# Fitting a minibinder to NADH-quinone oxidoreductase subunit C

This site on NADH-quinone oxidoreductase subunit C from Methanomicrobiales mixes aromatic and aliphatic side chains with charged ones. A binder must shield the oily surfaces from water while offering a partner to any polar group it buries.

The target sequence, which may be one domain of the protein: MMEPQTIVEITIGDVIPKAEQAKKDGHRLVLMSCTKIEDTFEIVYTYEKNLKLANYRITVKQEDEIPSISGIYWGSFVYENEINDLYGLNVKGINIDFKGTFFQTSVKHPFNVTITRGDDACQNR

The starting minibinder, 64 residues long: GLTVEELLKKIIKIMKGHLEDVEKYLPKNSEIYKKQIKRIKFNIKKFEKALKEVEKKGVKYIFN

Predicted starting complex, target first:
């Protein structure tokens, strides 16, 4: 790693408060990443403001329930659905939940998608 | 509501924004972030292919 960055370990219970604080402070959510380590998974939430990164990590087991931050960062559903689909994890309450079929966007059998109202505006890009 | 075409376009736009942010704000020479860039690009291509199939066939999905 050519540029080291600080990763702060947090609990599952801290996921929502940290996302709320980051949003209130004007951070953007740049990335959610997941790495499997033996029988656990590390999910890192990477926030950015003024070219400074704030990285928060949770360490979870397969069966743990993880609250979605899509009610705070609406576009995070893309990352969260990917994590559930690829790793079989349990991110719960995703605003647009593909229920494990995120990469199965076949036109032959339309997938069942749950959309939860009351979220933030879409990421403007 | 939101059609399948509209949802796929929105997802692709979000993924392209994520790619732009990762390229702009994360360390460019990090192997970890190079892997994330490759991941996002692959996902964009996959969803663009799905969108083309939906546009060609005219399939409408129902989202709950």
């Amino acid at each position: 790693m050519m540029e080291p960055q600080t990763i702060v370990e947090i609990t599952i219970g801290d996921v929502i408060p940290k996302a709320e604080q980051a949003k209130k402070d004007g951070h953007r959510l740049v990335l959610m990443s997941c790495t499997k380590i033996e029988d656990t998974f590390e999910i890192v939430y990477t926030y950015e403001k003024n070219l400074k990164l704030a990285n928060y990590r949770i360490t979870v087991k397969q069966e743990d329930e993880i609250p979605s931050i899509s009610g705070i960062y609406w576009g995070s559903f893309v990352y969260e659905n990917e994590i559930n689909d690829l790793y079989g994890l349990n991110v719960k309450g995703i605003n647009i939940d593909f229920k494990g079929t995120f990469f199965q966007t076949s036109v032959k059998h339309p997938f069942n998608v749950t959309i939860t109202r009351g979220d933030d505006a879409c990421q403007n890009r | 509501g939101l059609t399948v075409e509209e949802l796929l376009k929105k997802i692709i736009k979000i993924m392209k924004g994520h790619l732009e942010d990762v390229e702009k704000y994360l360390p460019k020479n990090s192997e970890i972030y190079k892997k994330q860039i490759k991941r996002i690009k692959f996902n964009i291509k996959k969803f663009e292919k799905a969108l083309k199939e939906v546009e060609k066939k005219g399939v409408k999905y129902i989202f709950n």

The binder's first helix lies along target Trp74, Phe77, Val78 and Phe102, while its second meets target Leu31, Glu82 and Phe103. All structures here are models, and all effects on binding are computed from them rather than measured. Each variant is made from and compared with the baseline, the best design so far.

## Q36W

What happens when Gln36, in the binder's second helix, becomes tryptophan?

Result: Predicted affinity is much lower. Gln36 rests against target Leu31, whereas the variant cannot be placed reliably on the target. The rigid indole may be too large for a space that accepts a flexible glutamine.

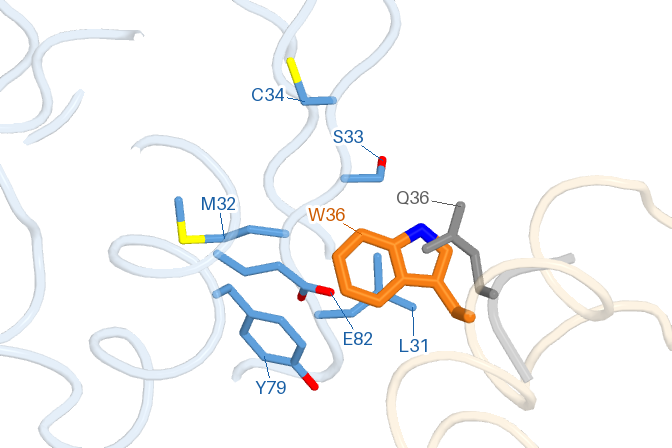
Q36W near target Leu31, Met32 and Tyr79, with the old side chain gray, the new one orange and target residues blue. The close-ups each come from a single predicted structure, whose polar contacts are dashed; the description keeps to bonds found in a majority of the models.

## Y61N

Does it matter if the binder's loop residue Tyr61 shrinks to asparagine?

Result: Predicted affinity is about the same, and the baseline stays. Tyr61 has no consistent target contact. Asn61 meets target Val107, and binder Pro27 picks up target Gln5, so new contacts need not bring an advantage.

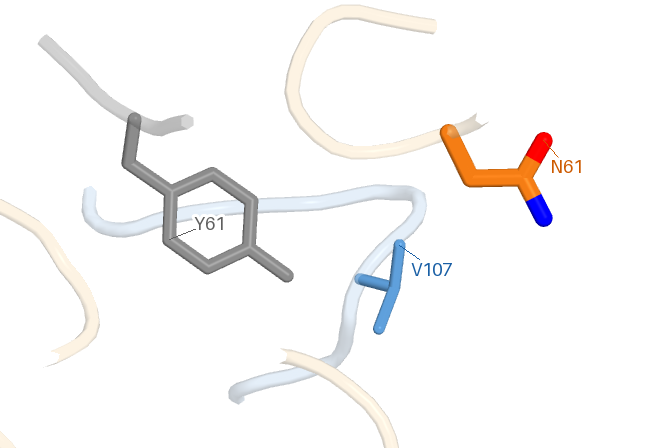
Y61N beside target Val107, with the old binder laid onto the new pose.

## P27W

How does tryptophan fare in place of Pro27, in the loop between the binder's helices?

Result: The calculation strongly disfavors it. Pro27 only grazes target Glu3 and Leu53, yet the variant has no dependable binding arrangement. Proline restricts the backbone, so its role may be to shape the turn.

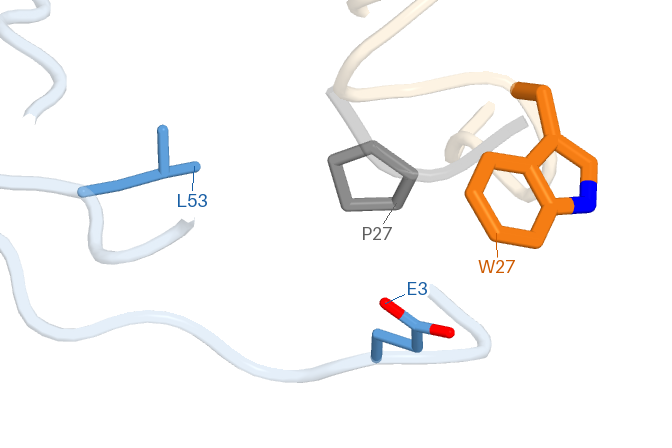
P27W near target Glu3 and Leu53, with the variant laid onto the baseline's pose.

## E20W/N43W

What if each binder helix receives a tryptophan, at Glu20 and Asn43?

Result: This variant is expected to be a far weaker binder. Its placement is uncertain. In the baseline, Glu20 has no lasting target contact, while Asn43 hydrogen-bonds to target Glu82 and lies against target Phe103. That makes N43W the more obvious suspect, but the pair does not separate their effects.

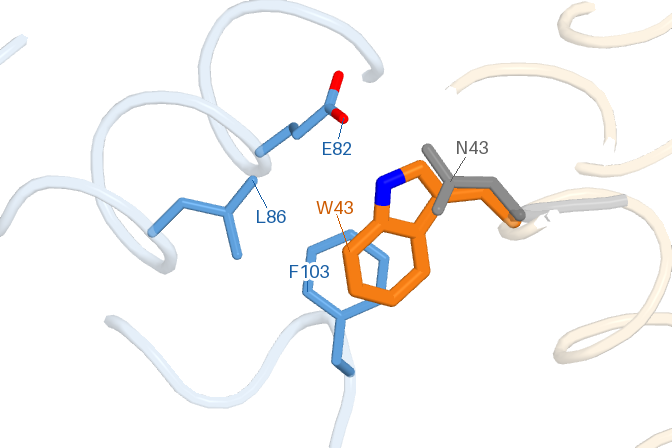
N43W near target Glu82, Leu86 and Phe103, with the variant laid onto the baseline's pose.

## A50N

What follows from exchanging Ala50, in the binder's second helix, for asparagine?

Result: Predicted affinity is higher, and A50N enters the baseline. Ala50 makes no regular contact, whereas Asn50 just reaches target Thr105. A longer, polar side chain plausibly suits this hydroxyl-bearing neighbor, although no hydrogen bond is seen.

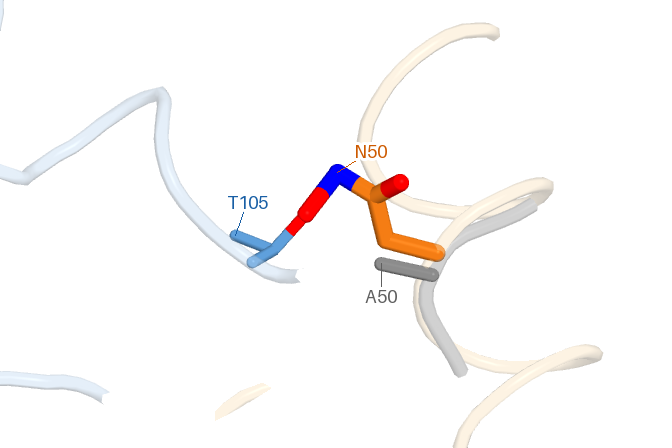
A50N beside target Thr105.

## L2I/Y61E

How does the binder respond when Leu2 becomes isoleucine and Tyr61 becomes glutamate, in the loops at either end?

Result: The pair is favored by the calculation and joins A50N in the baseline. Position 2 brushes target Ile115 before and after. Tyr61 skims target Phe111, and Glu61 skims both that ring and target Pro110. Such faint contacts do not explain the gain, and neither mutation can be credited alone.

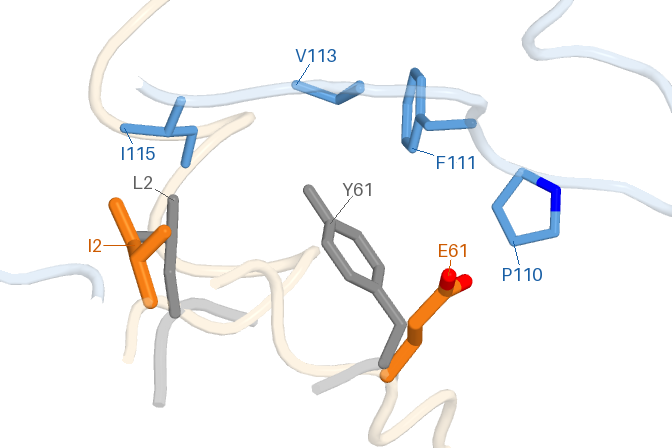
L2I/Y61E with target Pro110, Phe111, Val113 and Ile115.

## M15Y

What does tyrosine do in place of Met15, in the binder's first helix?

Result: A much weaker binder is expected. Tyr15 keeps methionine's contacts with target Val78 and Phe102, and adds hydrogen bonds to the target's Val78 backbone and Glu82. Nearby, binder Ile11 gains target Val78, while binder His18 loses it and hydrogen-bonds to target Tyr79. Binder Tyr25 loses its hydrogen bond to target Arg28 and its contact with target Val30. Accommodating the stiff ring may cost more along the helix than the new bonds repay.

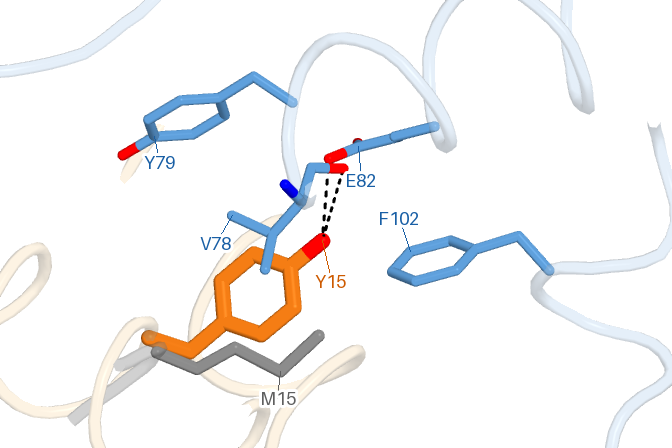
M15Y among target Val78, Tyr79, Glu82 and Phe102.

## E61L

Which way does the prediction move if the binder's loop residue Glu61 becomes leucine?

Result: Predicted affinity is lower, so Glu61 stays. Leu61 sits more firmly against target Phe111 but gives up the light touch on target Pro110, and binder Asp21 gains a salt bridge to target Arg125. These contacts do not account for the decline; the loop may prefer a polar side chain here.

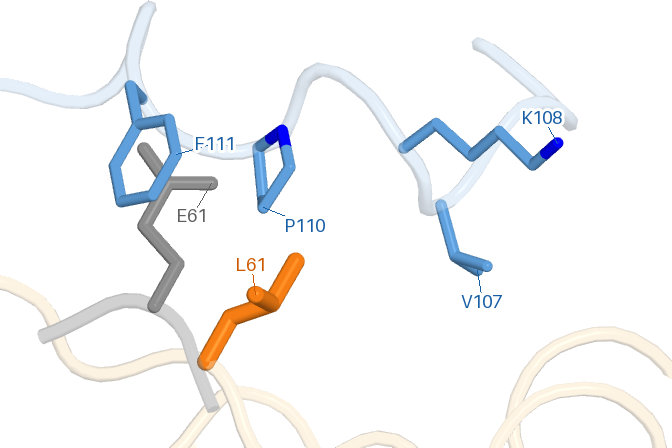
E61L near target Val107, Lys108, Pro110 and Phe111.

## N43R

What is the effect of arginine at Asn43, in the binder's second helix?

Result: The mutation is heavily disfavored by the calculation. Asn43 hydrogen-bonds to target Glu82 beside target Phe103. Arginine could in principle pair with that glutamate, but no convincing complex emerges. Together with the earlier tryptophan variant, this suggests there is room only for a compact side chain.

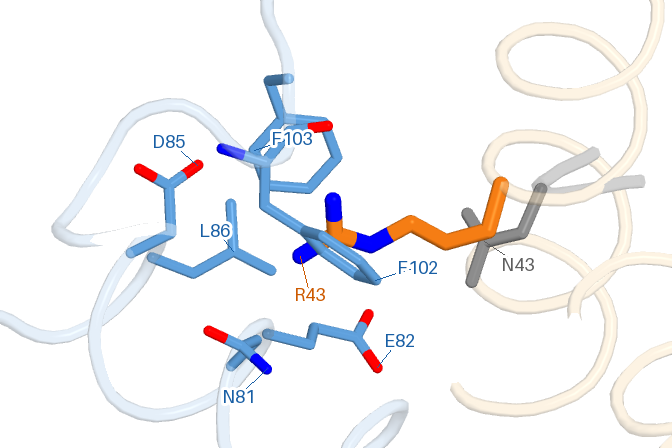
N43R among target Glu82, Asp85 and Phe103.

## V4L/R39L

What comes of placing leucine at both Val4 in the binder's first helix and Arg39 in its second?

Result: Predicted affinity is far lower. In the baseline, Val4 touches target Phe111, while Arg39 forms a salt bridge with target Glu82, hydrogen-bonds to the backbone of target Met32 and leans on target Tyr79. The variant has no well-defined placement. Leucine cannot supply arginine's polar interactions, a plausible cause that this pair alone cannot establish.

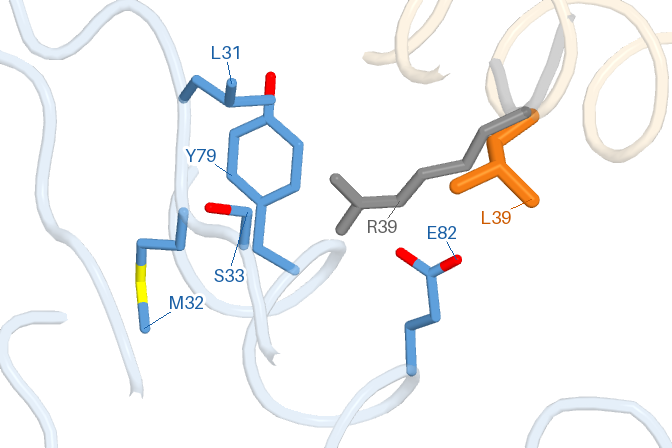
R39L near target Met32, Tyr79 and Glu82, with the variant laid onto the baseline's pose.

## I14L/M15Y

How does M15Y behave when its neighbor in the binder's first helix, Ile14, also changes to leucine?

Result: The calculation strongly disfavors the combination. The binder shifts, with Leu14 trading target Val78 for target Gln123, and Tyr15 hydrogen-bonding to target Glu82 but leaving target Phe102. Binder Leu7 and Ile11 lose target Phe98 and Phe102, respectively. New hydrogen bonds from binder His18 and Tyr25 to target Tyr79 and Glu48 apparently cannot offset the lost packing.

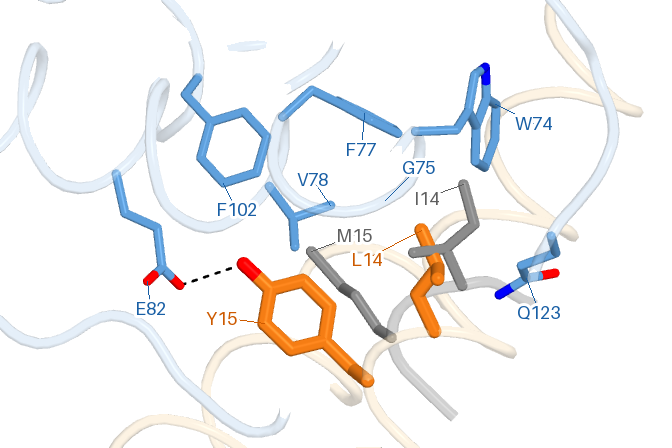
I14L/M15Y with target Trp74, Val78, Glu82, Phe102 and Gln123.

## I14L

And what does I14L do alone, with binder Met15 left in place?

Result: Predicted affinity is again much lower. Like isoleucine, Leu14 contacts target Trp74, Gly75, Phe77 and Val78. However, binder Leu7 again loses target Phe98, and binder Ile11 loses target Phe102. Moving the side chain's branch point may alter how the whole helix seats, even though size and hydrophobicity are preserved.

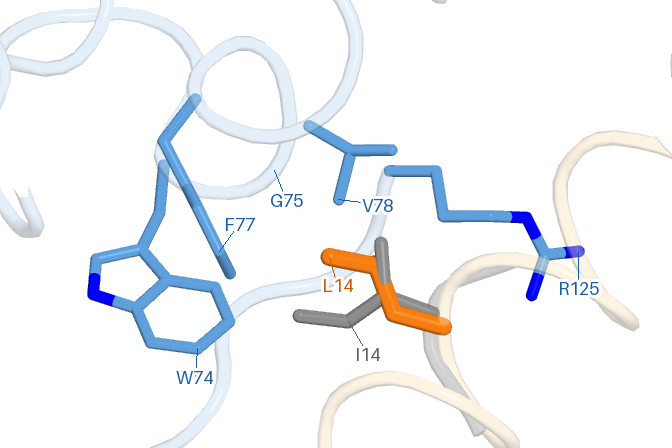
I14L against target Trp74, Gly75, Phe77 and Val78.

## R39F

How does phenylalanine compare with Arg39 in the binder's second helix?

Result: The variant is expected to be a much weaker binder. No trustworthy arrangement is found for it. A phenyl ring might lie against target Tyr79, but it cannot reproduce arginine's bonds to target Glu82 and the target Met32 backbone, which probably help anchor this helix.

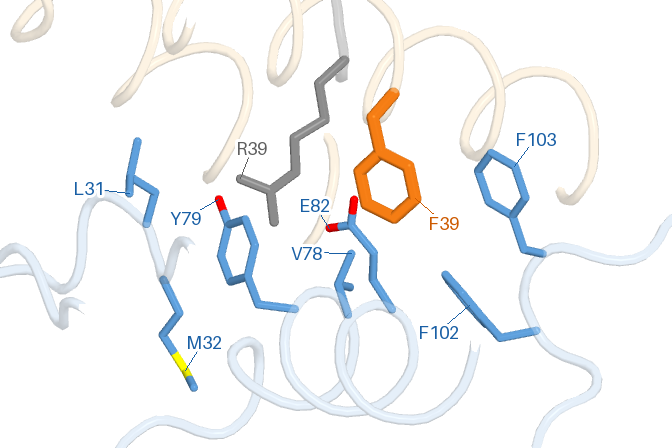
R39F among target Met32, Tyr79 and Glu82.

## D21W/E31K

What happens when binder Asp21 in the first helix becomes tryptophan and Glu31 in the second becomes lysine?

Result: Predicted affinity falls sharply. Asp21 lightly touches target Arg28, Leu29 and Val30, and binder Glu31 has no persistent target partner. The variant cannot be positioned with confidence. Crowding at position 21 or the shift toward positive charge could be responsible, and the two cannot be told apart.

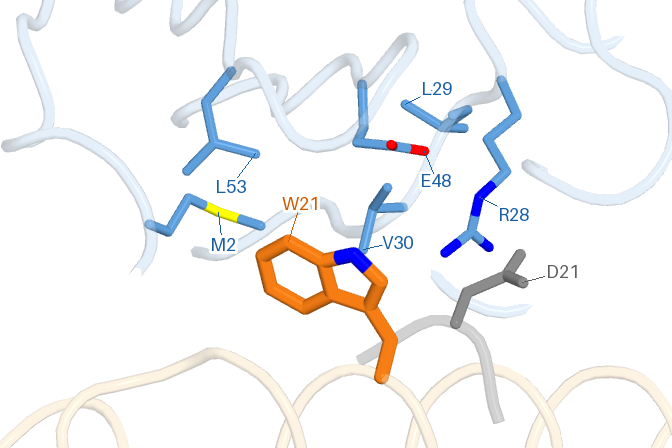
D21W near target Arg28, Leu29 and Val30.

## V4L

What does V4L, in the binder's first helix, do by itself?

Result: Predicted affinity is essentially unchanged, and Val4 is retained. Either side chain meets target Phe111, and a new salt bridge from binder Asp21 to target Arg125 brings no evident benefit. This points to R39L as the likely source of the loss in V4L/R39L.

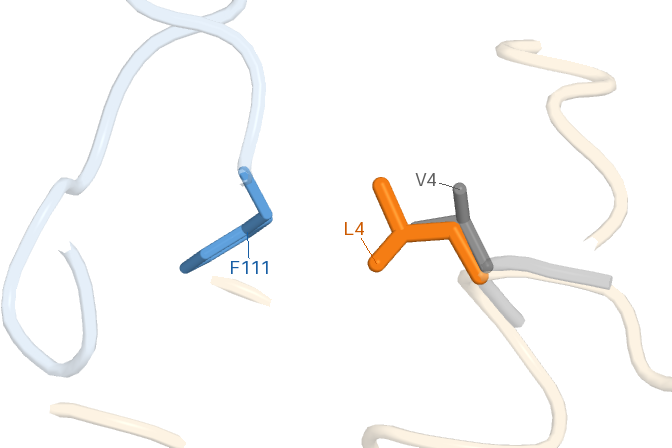
V4L beside target Phe111.

## I11K

How is lysine received in place of Ile11, in the binder's first helix?

Result: It is strongly disfavored by the calculation. Ile11 nestles among target Phe77, Phe98 and Phe102, and the variant finds no reliable fit. Burying lysine there would probably strip water from its charge without providing an acidic partner.

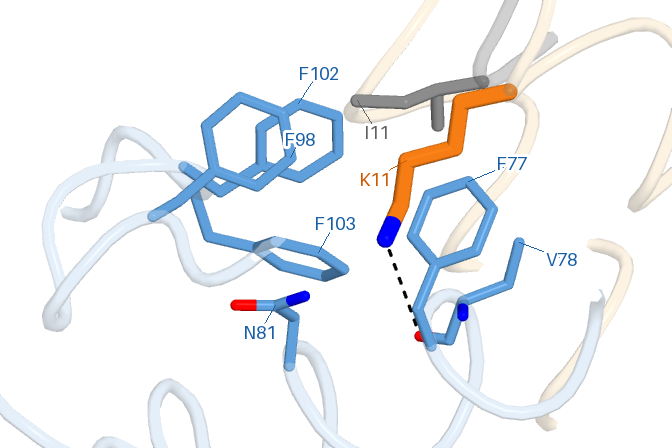
I11K among target Phe77, Phe98 and Phe102.

## I14K

What about lysine one helical turn along, at binder Ile14?

Result: A far weaker binder is expected. Ile14 covers target Trp74, Gly75, Phe77 and Val78, but with lysine the binding geometry is unresolved. Considering I14L too, this patch seems to need both a nonpolar side chain and a particular shape.

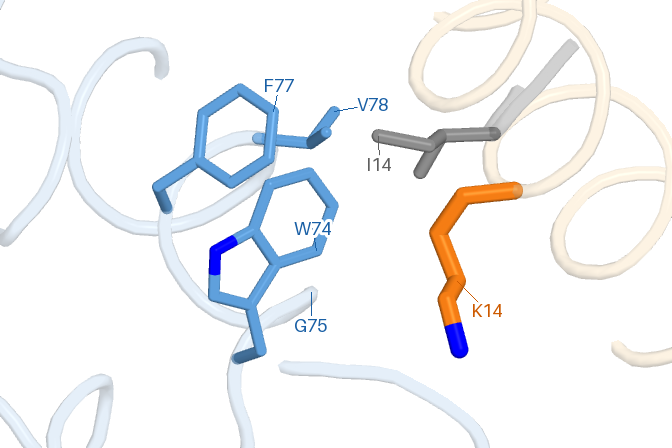
I14K against target Trp74, Gly75, Phe77 and Val78.

## The design with L2I/A50N/Y61E

The best design overall carries L2I/A50N/Y61E, and its predicted affinity is much higher than that of the starting design.

Its sequence: GITVEELLKKIIKIMKGHLEDVEKYLPKNSEIYKKQIKRIKFNIKKFEKNLKEVEKKGVKEIFN

The interface is modelled with confidence. The central contacts persist, binder Asn50 rests on target Thr105, and binder Val4, Leu8 and Phe63 gather around target Phe111.

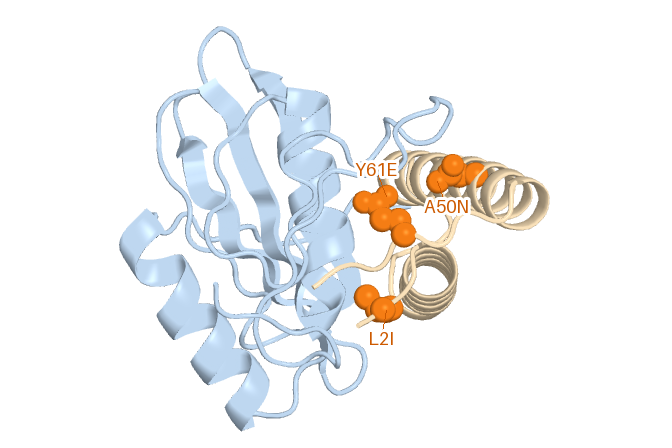
The whole final complex, with the target pale blue, the binder pale orange and the side chains changed by L2I/A50N/Y61E as orange spheres.

## What this target wants from a binder

The predictions favor a closely fitted nonpolar face on the binder's first helix: Ile11 among the target's phenylalanines, Ile14 over target Trp74 through Val78, and flexible Met15 against target Val78 and Phe102. Binder Leu7, His18 and Tyr25 extend this face, though they are not mutated here.

On the second helix, the predictions favor polar partners for target Glu82, namely Arg39, which also reaches the target backbone, and compact Asn43. The computed gains come at the binder's periphery, from asparagine at position 50 and from Ile2 with Glu61, where glutamate is preferred to leucine.

The calculation argues against putting charge into the nonpolar face, replacing Arg39 with a hydrophobic residue, enlarging Asn43, or introducing tryptophan at binder Pro27 or Gln36. Even a conservative swap or an added hydrogen bond is disfavored in the variants where packing is lost elsewhere along the first helix.